# Reshaping a minibinder for tryptophan synthase subunit alpha

Our target is tryptophan synthase subunit alpha from Providencia.

Target sequence: MKITYRHEENQDIIELAYTILEKDNLRYALESVTRKADVEIKTYGFIFKRTIIIGQPDQIQIAGKALARRYSH

Starting binder: NDEVKEVVIELEPGVTLNVFARPDKPGGVQAFARTSSPDVYEITVDIKKDKVVVTIEYRSSGSKKTFTIPIKDLLELVRKKEEQ

Modelled complex:
Amino acid sequence: MKITYRHEENQDIIELAYTILEKDNLRYALESVTRKADVEIKTYGFIFKRTIIIGQPDQIQIAGKALARRYSH
Amino acid sequence: NDEVKEVVIELEPGVTLNVFARPDKPGGVQAFARTSSPDVYEITVDIKKDKVVVTIEYRSSGSKKTFTIPIKDLLELVRKKEEQ
């Protein structure tokens, strides 16, 4: 899985690039993100998936740490 | 929380890497990078089998800088912090 953080003018973005084989492990991590941070989450693709997490810098920091803490291989 | 340990590494001024590991689980490392520098536009963390590759893209120059950190070294930092 590849994690990209971008700092934009009005919001921060986390982009996750992963495969369908990683989907279930990532689902557990994304549940933690939605419980802990006020962010918007959008997912694209089928076999090669991208998940975009959008929010304010402080919420994206919470989201990124929750995601990385909970992700299991 | 007790299963996951965290260390924070400064890659360069204003850019930090939060590393999360399970000391009792082989290969279980994940990381998130962040910045306080307004010139850093994008940070990519790529977790490979034996290493973490961090790429930083700068807004003003459009150039990229790459840090490669062996996972073995990250796990050792976690163990040292755990001993404290």

Every structure and binding outcome we discuss is computed, not measured.

## 1. F20T and D46S

We begin by giving the binder F20T and D46S, and the predicted effect is strongly negative. In the parent, our starting binder, Phe20 lies against the target's helical Lys65, Ala68 and Arg69, while Asp46, on strand 4, touches target Lys2. With both side chains shortened, no reliable complex emerges, possibly because too much contact surface is gone.

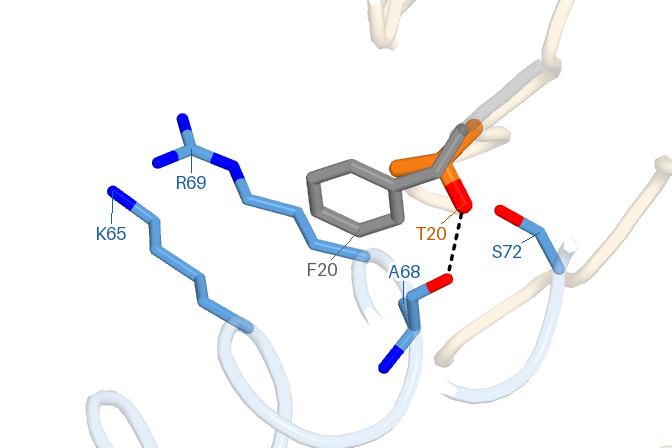
F20T beside target Lys65, Ala68 and Arg69, with the old side chain gray, the new one orange and target residues blue. Only one of the repeated predictions is pictured each time, with dashes for its possible hydrogen bonds; the text goes by what most predictions agree on, which may be fewer bonds.

## 2. V4P and F32Y

Together, V4P and F32Y are predicted to be advantageous. In its loop, Pro4 keeps valine's contact with target Arg69 and adds a backbone hydrogen bond to it. On strand 3, Phe32 touches the target's Tyr5, Ile14, Gln61 and Gly64, whereas Tyr32 rests on its Lys65 and Ala68, perhaps because the hydroxyl prefers a more exposed spot. Binder Ala33 and Val45 now reach target Tyr5. Either mutation could be responsible, and we carry both forward.

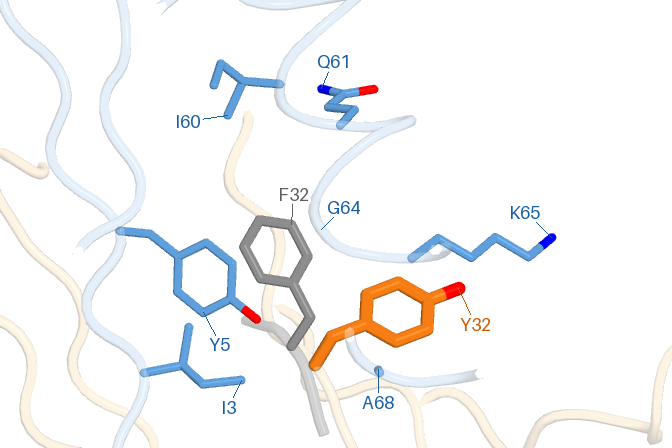
F32Y among target Tyr5, Gln61, Gly64, Lys65 and Ala68.

## 3. P4V and Y41K

Next come P4V and Y41K, predicted to be very damaging. Val4 retains proline's contacts. On strand 4, Lys41 keeps the backbone pairing with target His7 but loses tyrosine's packing against target Arg6, and binder Glu42 loses its salt bridge to that arginine. A positive charge may be unwelcome so near Arg6.

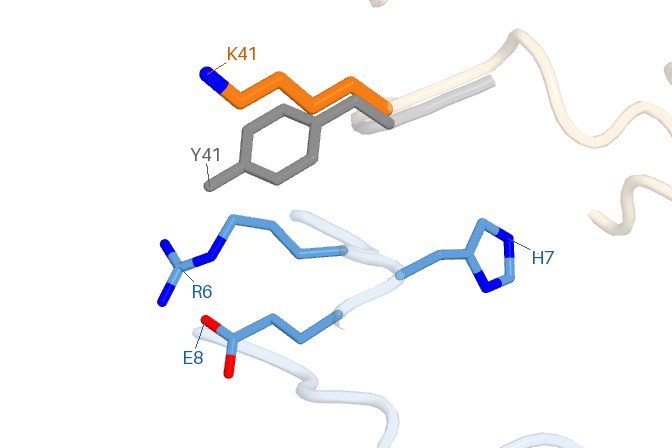
Y41K beside target Arg6, His7 and Glu8.

## 4. P4W, T35N and V40N

For P4W, T35N and V40N, the predicted effect is negative. Trp4 only grazes target Arg69, giving up proline's packing and hydrogen bond, and Asn35 loses threonine's contact with target His7. Loop residue 40, previously marginal, now reaches the target's Glu8 and Glu9 backbone. That apparently cannot compensate, especially as binder Tyr41 and Arg59 also lose contacts.

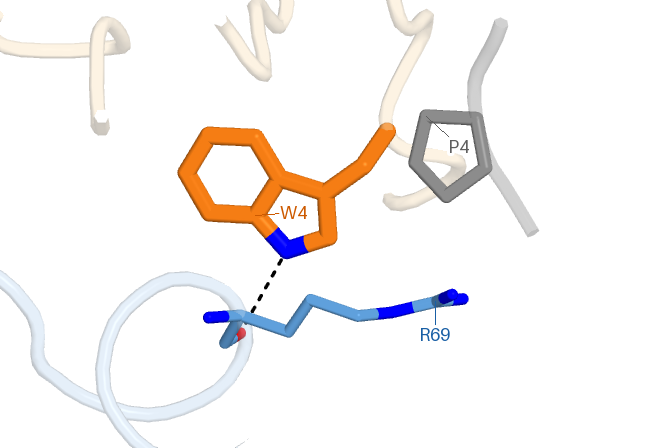
P4W next to target Arg69.

## 5. E6D and V40L

The pair E6D and V40L is predicted to be damaging. On strand 1, Asp6 preserves the salt bridge to target Arg69 but lacks glutamate's packing, while Leu40 meets target His7 more fully than valine does. The acid's length may matter, although this design cannot separate the mutations.

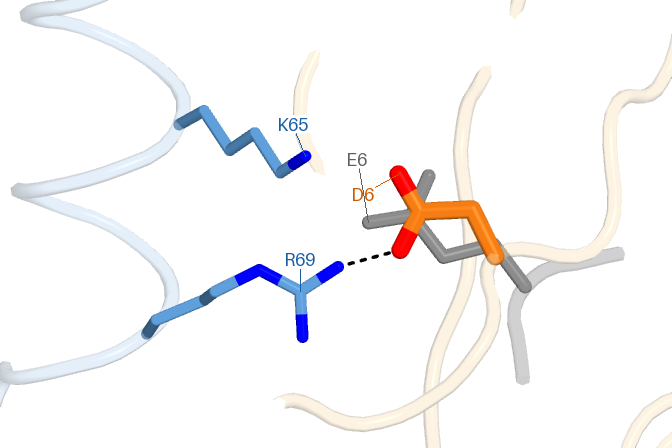
E6D with target Lys65 and Arg69.

## 6. F20L and E42D

Now take F20L with E42D: the predicted effect is strongly negative. Leu20 still covers the target's Ala68 and Arg69, and Asp42, like glutamate, touches its Thr4 and forms a salt bridge with its Arg6. Farther along strand 4, Ile47 loses its backbone pairing with target Met1, but the contacts do not readily explain so large a drop.

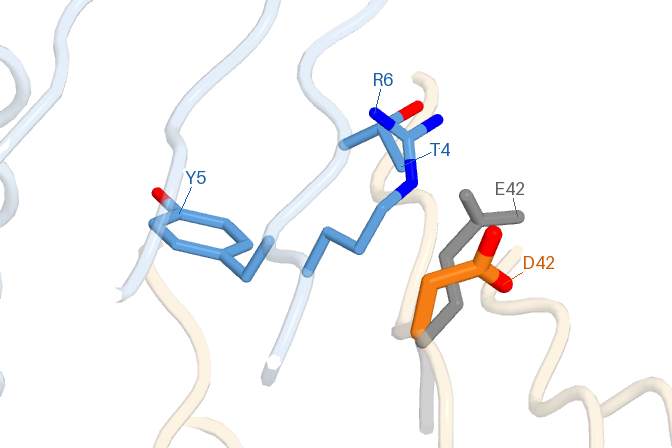
E42D opposite target Thr4, Tyr5 and Arg6.

## 7. E42Q and T44Y

Combining E42Q and T44Y is predicted to be severely damaging. In the parent, Glu42 pairs with target Arg6, and Thr44 touches target Lys2 and hydrogen-bonds to target Thr4. The new design cannot be placed with confidence. Removing a charge while adding a bulky ring plausibly spoils the fit between the strands.

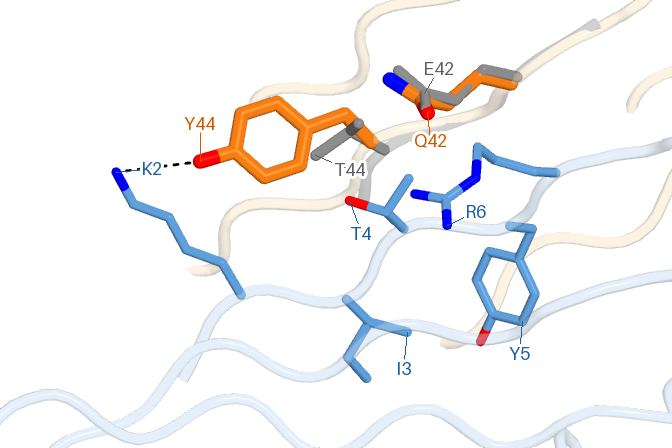
E42Q and T44Y along the target strand from Lys2 to Arg6.

## 8. A31Y and Y41Q

With A31Y and Y41Q, we get a large negative predicted effect. The parent's Ala31, on strand 3, just brushes target Ala68, so tyrosine may not fit there. Glutamine at 41 meanwhile removes the ring that lies on target Arg6. We have no trustworthy complex in which to check either idea.

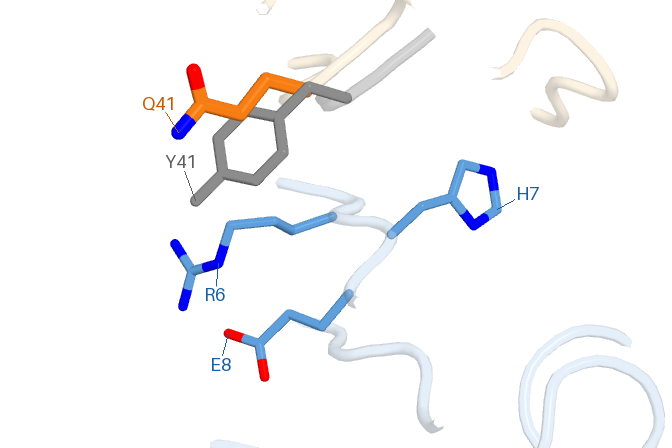
Y41Q near target Arg6, His7 and Glu8.

## 9. K25H, Y41W and V45D

The design carrying K25H, Y41W and V45D is predicted to be heavily damaging to binding, and its placement is uncertain. In the parent, loop residue Lys25 skims the target's tail, Tyr41 engages target Arg6 and His7, and Val45 pairs with target Ile3 while touching target Tyr5. Aspartate seems a poor match for those hydrophobic neighbours, though the other mutations may contribute.

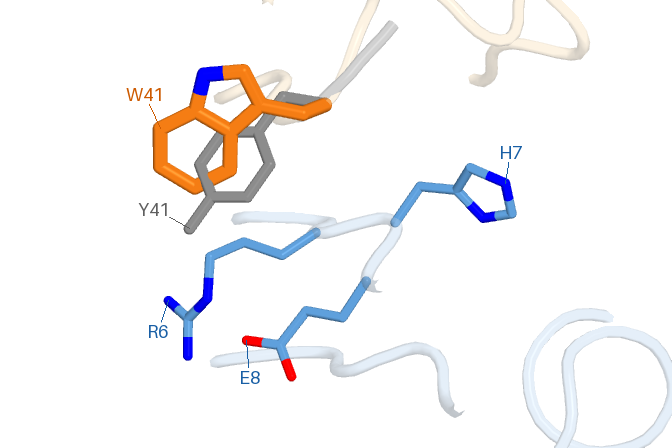
Y41W alongside target Arg6, His7 and Glu8.

## 10. A33I and K51V

A33I and K51V have a positive predicted effect. Ile33 contacts target Tyr5 as alanine does, while position 51, on strand 5, has no consistent target contact either way. Binder Val45 and Ile47 actually lose contacts, so the interface offers no clear explanation. Both new residues are beta-branched and may stabilize the binder's sheet. This becomes the parent.

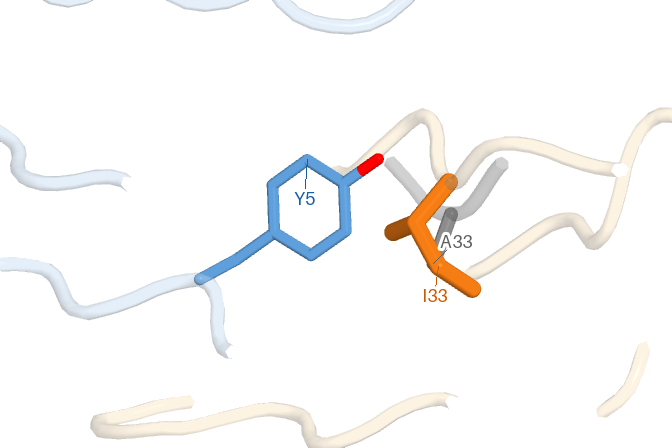
A33I against target Tyr5.

## 11. K25N, I33L and I43W

Introducing K25N, I33L and I43W is predicted to be very damaging. Trp43 keeps strand 4's backbone pairing with target Tyr5 and spreads across the target's Tyr5, Arg6 and His7. However, Leu33 leaves that tyrosine, and Asn25 loses lysine's contacts with target Tyr71 and His73. The large ring may be displacing useful packing.

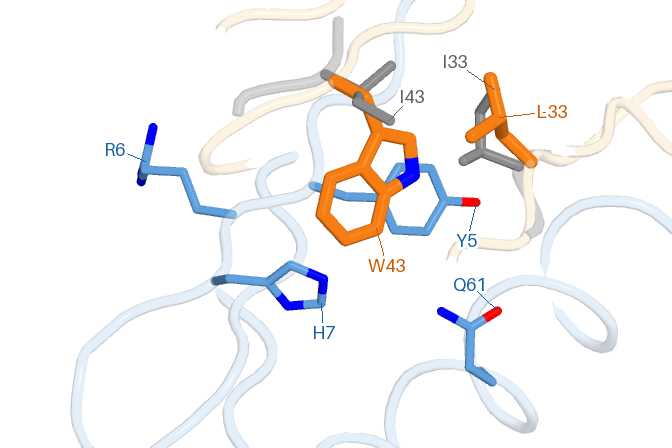
I43W and I33L with target Tyr5, Arg6, His7 and Gln61.

## 12. F20Y, Y41P and R59Y

The predicted effect of F20Y, Y41P and R59Y is sharply negative, with no dependable bound arrangement. In the parent, Phe20 sits on the target helix, and both Tyr41 and loop residue Arg59 hydrogen-bond to the backbone of target His7. Proline lacks an amide hydrogen and distorts strands, making it a reasonable but unproven suspect.

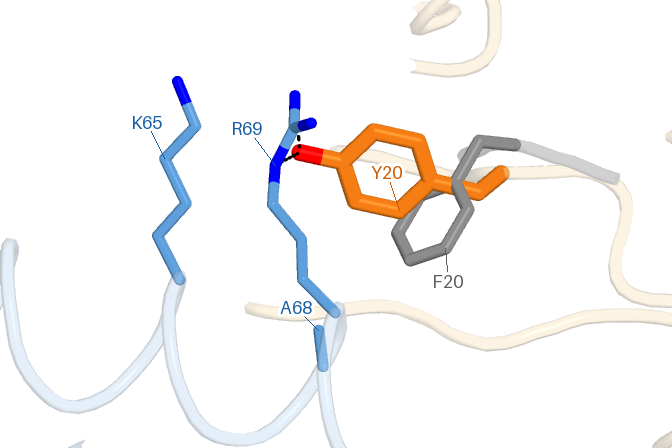
F20Y facing target Lys65, Ala68 and Arg69.

## 13. E6R and V45L

E6R with V45L is predicted to be damaging. Arg6 in the binder gives up the salt bridge to target Arg69 and sits near target Lys65, where repulsion is likely. Leu45 keeps the backbone pairing with target Ile3 and adds contact with target Tyr5, but binder Thr44 loses its hydrogen bond.

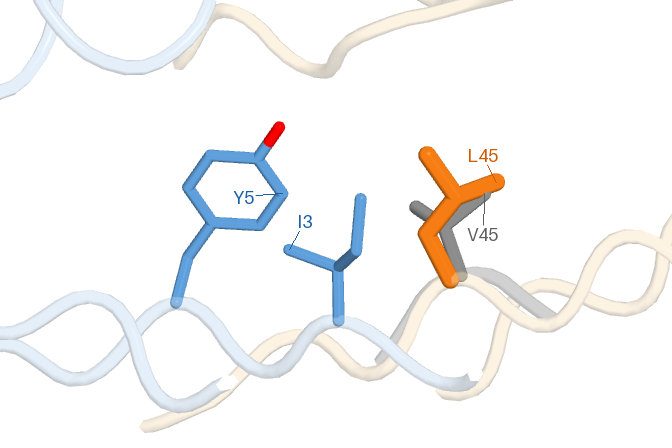
V45L beside target Ile3 and Tyr5.

## 14. F20V, Q30M and V52I

For F20V, Q30M and V52I, the predicted effect is strongly positive. On strand 3, Gln30 touches only target Ala68, whereas Met30 also reaches the target's Met1, Ile3 and Tyr71. A flexible, nonpolar chain seems well suited to that patch. On strand 2, Val20 keeps phenylalanine's helix contacts and adds packing and a backbone hydrogen bond with target Ser72. Position 52 still makes no lasting target contact. All three mutations go forward.

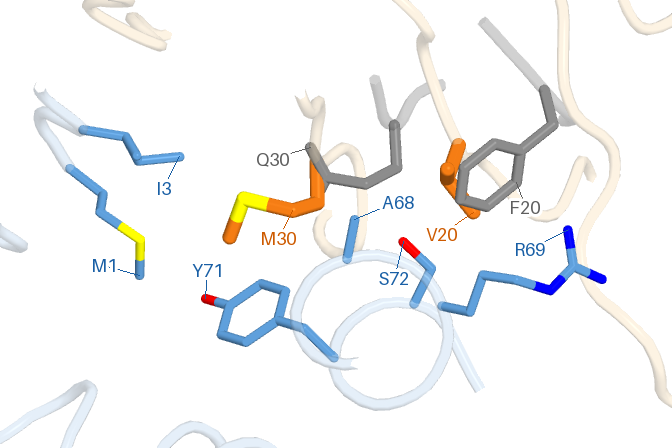
Q30M and F20V among target Met1, Ile3, Ala68, Arg69, Tyr71 and Ser72.

## 15. P4I and E42D

We turn to P4I and E42D, predicted to be highly damaging. Ile4 keeps target Arg69 but loses target Ser72, as does binder Val20. Asp42 retains the salt bridge to target Arg6 without glutamate's packing on that residue and target Thr4. Both designs containing E42D fare badly, suggesting that charge alone is insufficient, though neither isolates it.

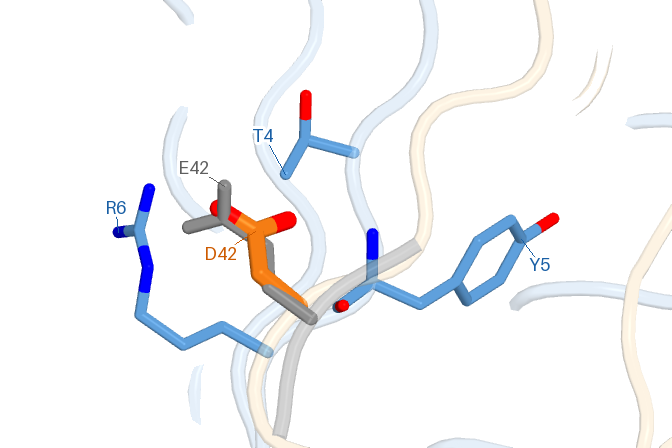
E42D across from target Thr4, Tyr5 and Arg6.

## 16. K25H, G28K and V45I

K25H, G28K and V45I are together predicted to be advantageous. The binder's loop trades hydrogen bonds to the target's tail for packing: His25 lies on target Ser72 and His73, and Lys28 on that same histidine. Ile45 maintains the pairing with target Ile3, and binder Thr44 regains its hydrogen bond to target Thr4. The benefit could come from loop or strand, and we keep the whole set.

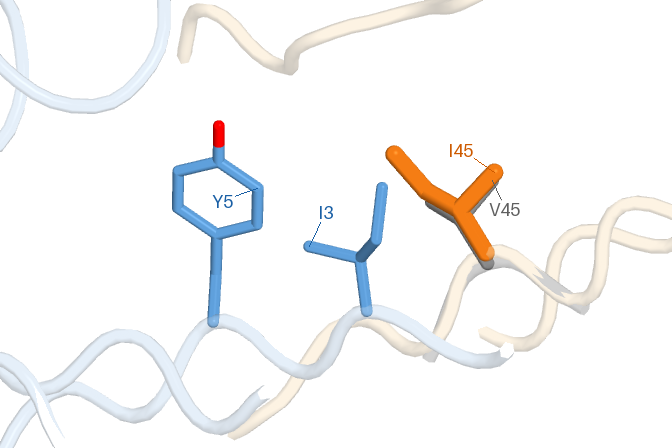
V45I next to target Ile3 and Tyr5.

## 17. V20F and K28G

Restoring two starting residues through V20F and K28G has a strongly negative predicted effect. Phe20 touches the same helix residues as valine, but Gly28 loses target His73, and binder Met30 loses target Tyr71. The larger ring may disturb nearby packing, or glycine may loosen the loop.

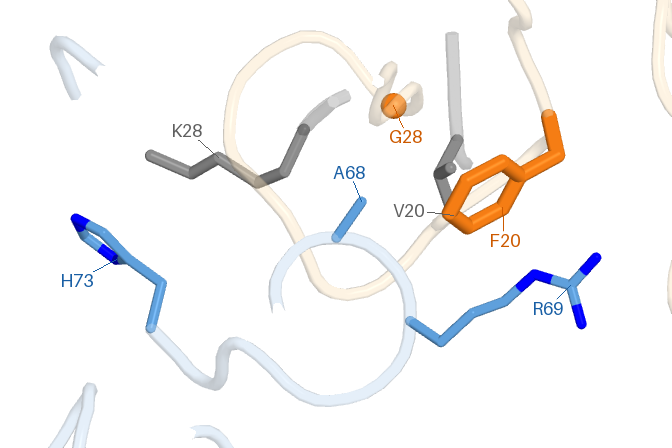
V20F and K28G with target Ala68, Arg69 and His73.

## 18. M30H and Y32F

M30H plus Y32F is predicted to be severely damaging. His30 hydrogen-bonds to the backbone of target Ala68 and touches target Ser72, but abandons methionine's packing on the target's Met1, Ala68 and Tyr71. Binder Val20 also leaves the helix. Since Phe32 keeps tyrosine's contacts, the more polar residue at 30 looks the likelier cause.

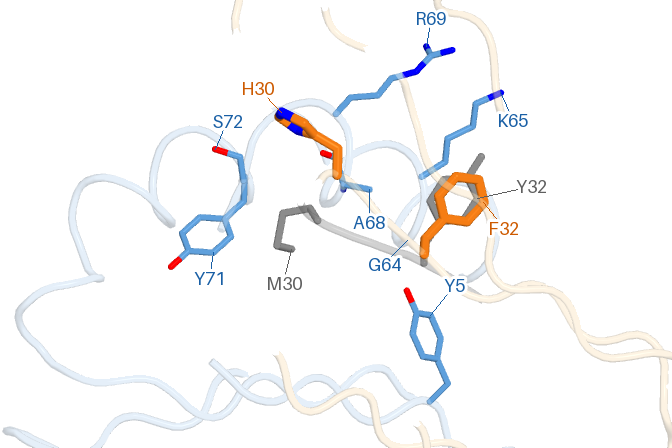
M30H and Y32F near target Gly64, Lys65, Ala68, Tyr71 and Ser72.

## What this target wants

Our best design is number 16, predicted to bind far better than the start. It carries V4P, F20V, K25H, G28K, Q30M, F32Y, A33I, V45I, K51V and V52I.

Its sequence: NDEPKEVVIELEPGVTLNVVARPDHPGKVMAYIRTSSPDVYEITIDIKKDVIVVTIEYRSSGSKKTFTIPIKDLLELVRKKEEQ

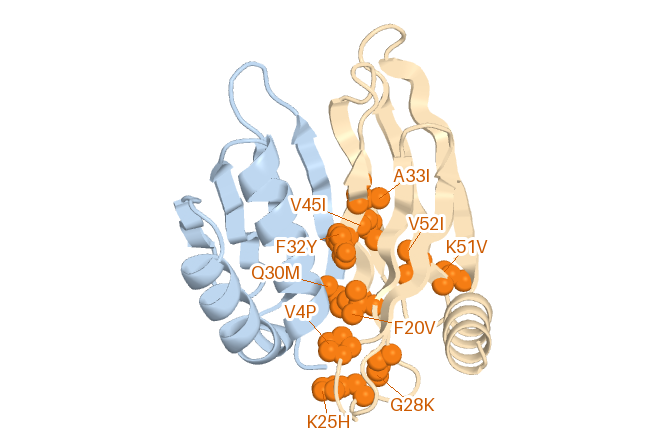
The final complex, with the target pale blue, the binder pale orange and side chains that differ from the start as orange spheres.

So what do the predictions favor? Our mutations come in groups, so each preference is an inference. First, they favor pairing the backbone of binder positions 41, 43, 45 and 47 with the target's first strand. The preferred side chains here are tyrosine at 41 and glutamate at 42 for target Arg6, threonine at 44 for target Thr4, and beta-branched hydrophobic residues at 33, 43 and 45.

Second, they favor covering the target helix around Ala68 with the binder's compact Val20, flexible nonpolar Met30 and aromatic Tyr32. At the edges, binder Pro4 and Glu6 engage target Arg69, while binder His25 and Lys28 rest against the target's tail.

Finally, the predictions argue against shortening the binder's acids at 6 and 42 or removing their charge, replacing Tyr41, placing polar residues at 30 or 45, and adding large rings at 4, 31, 43 or 44.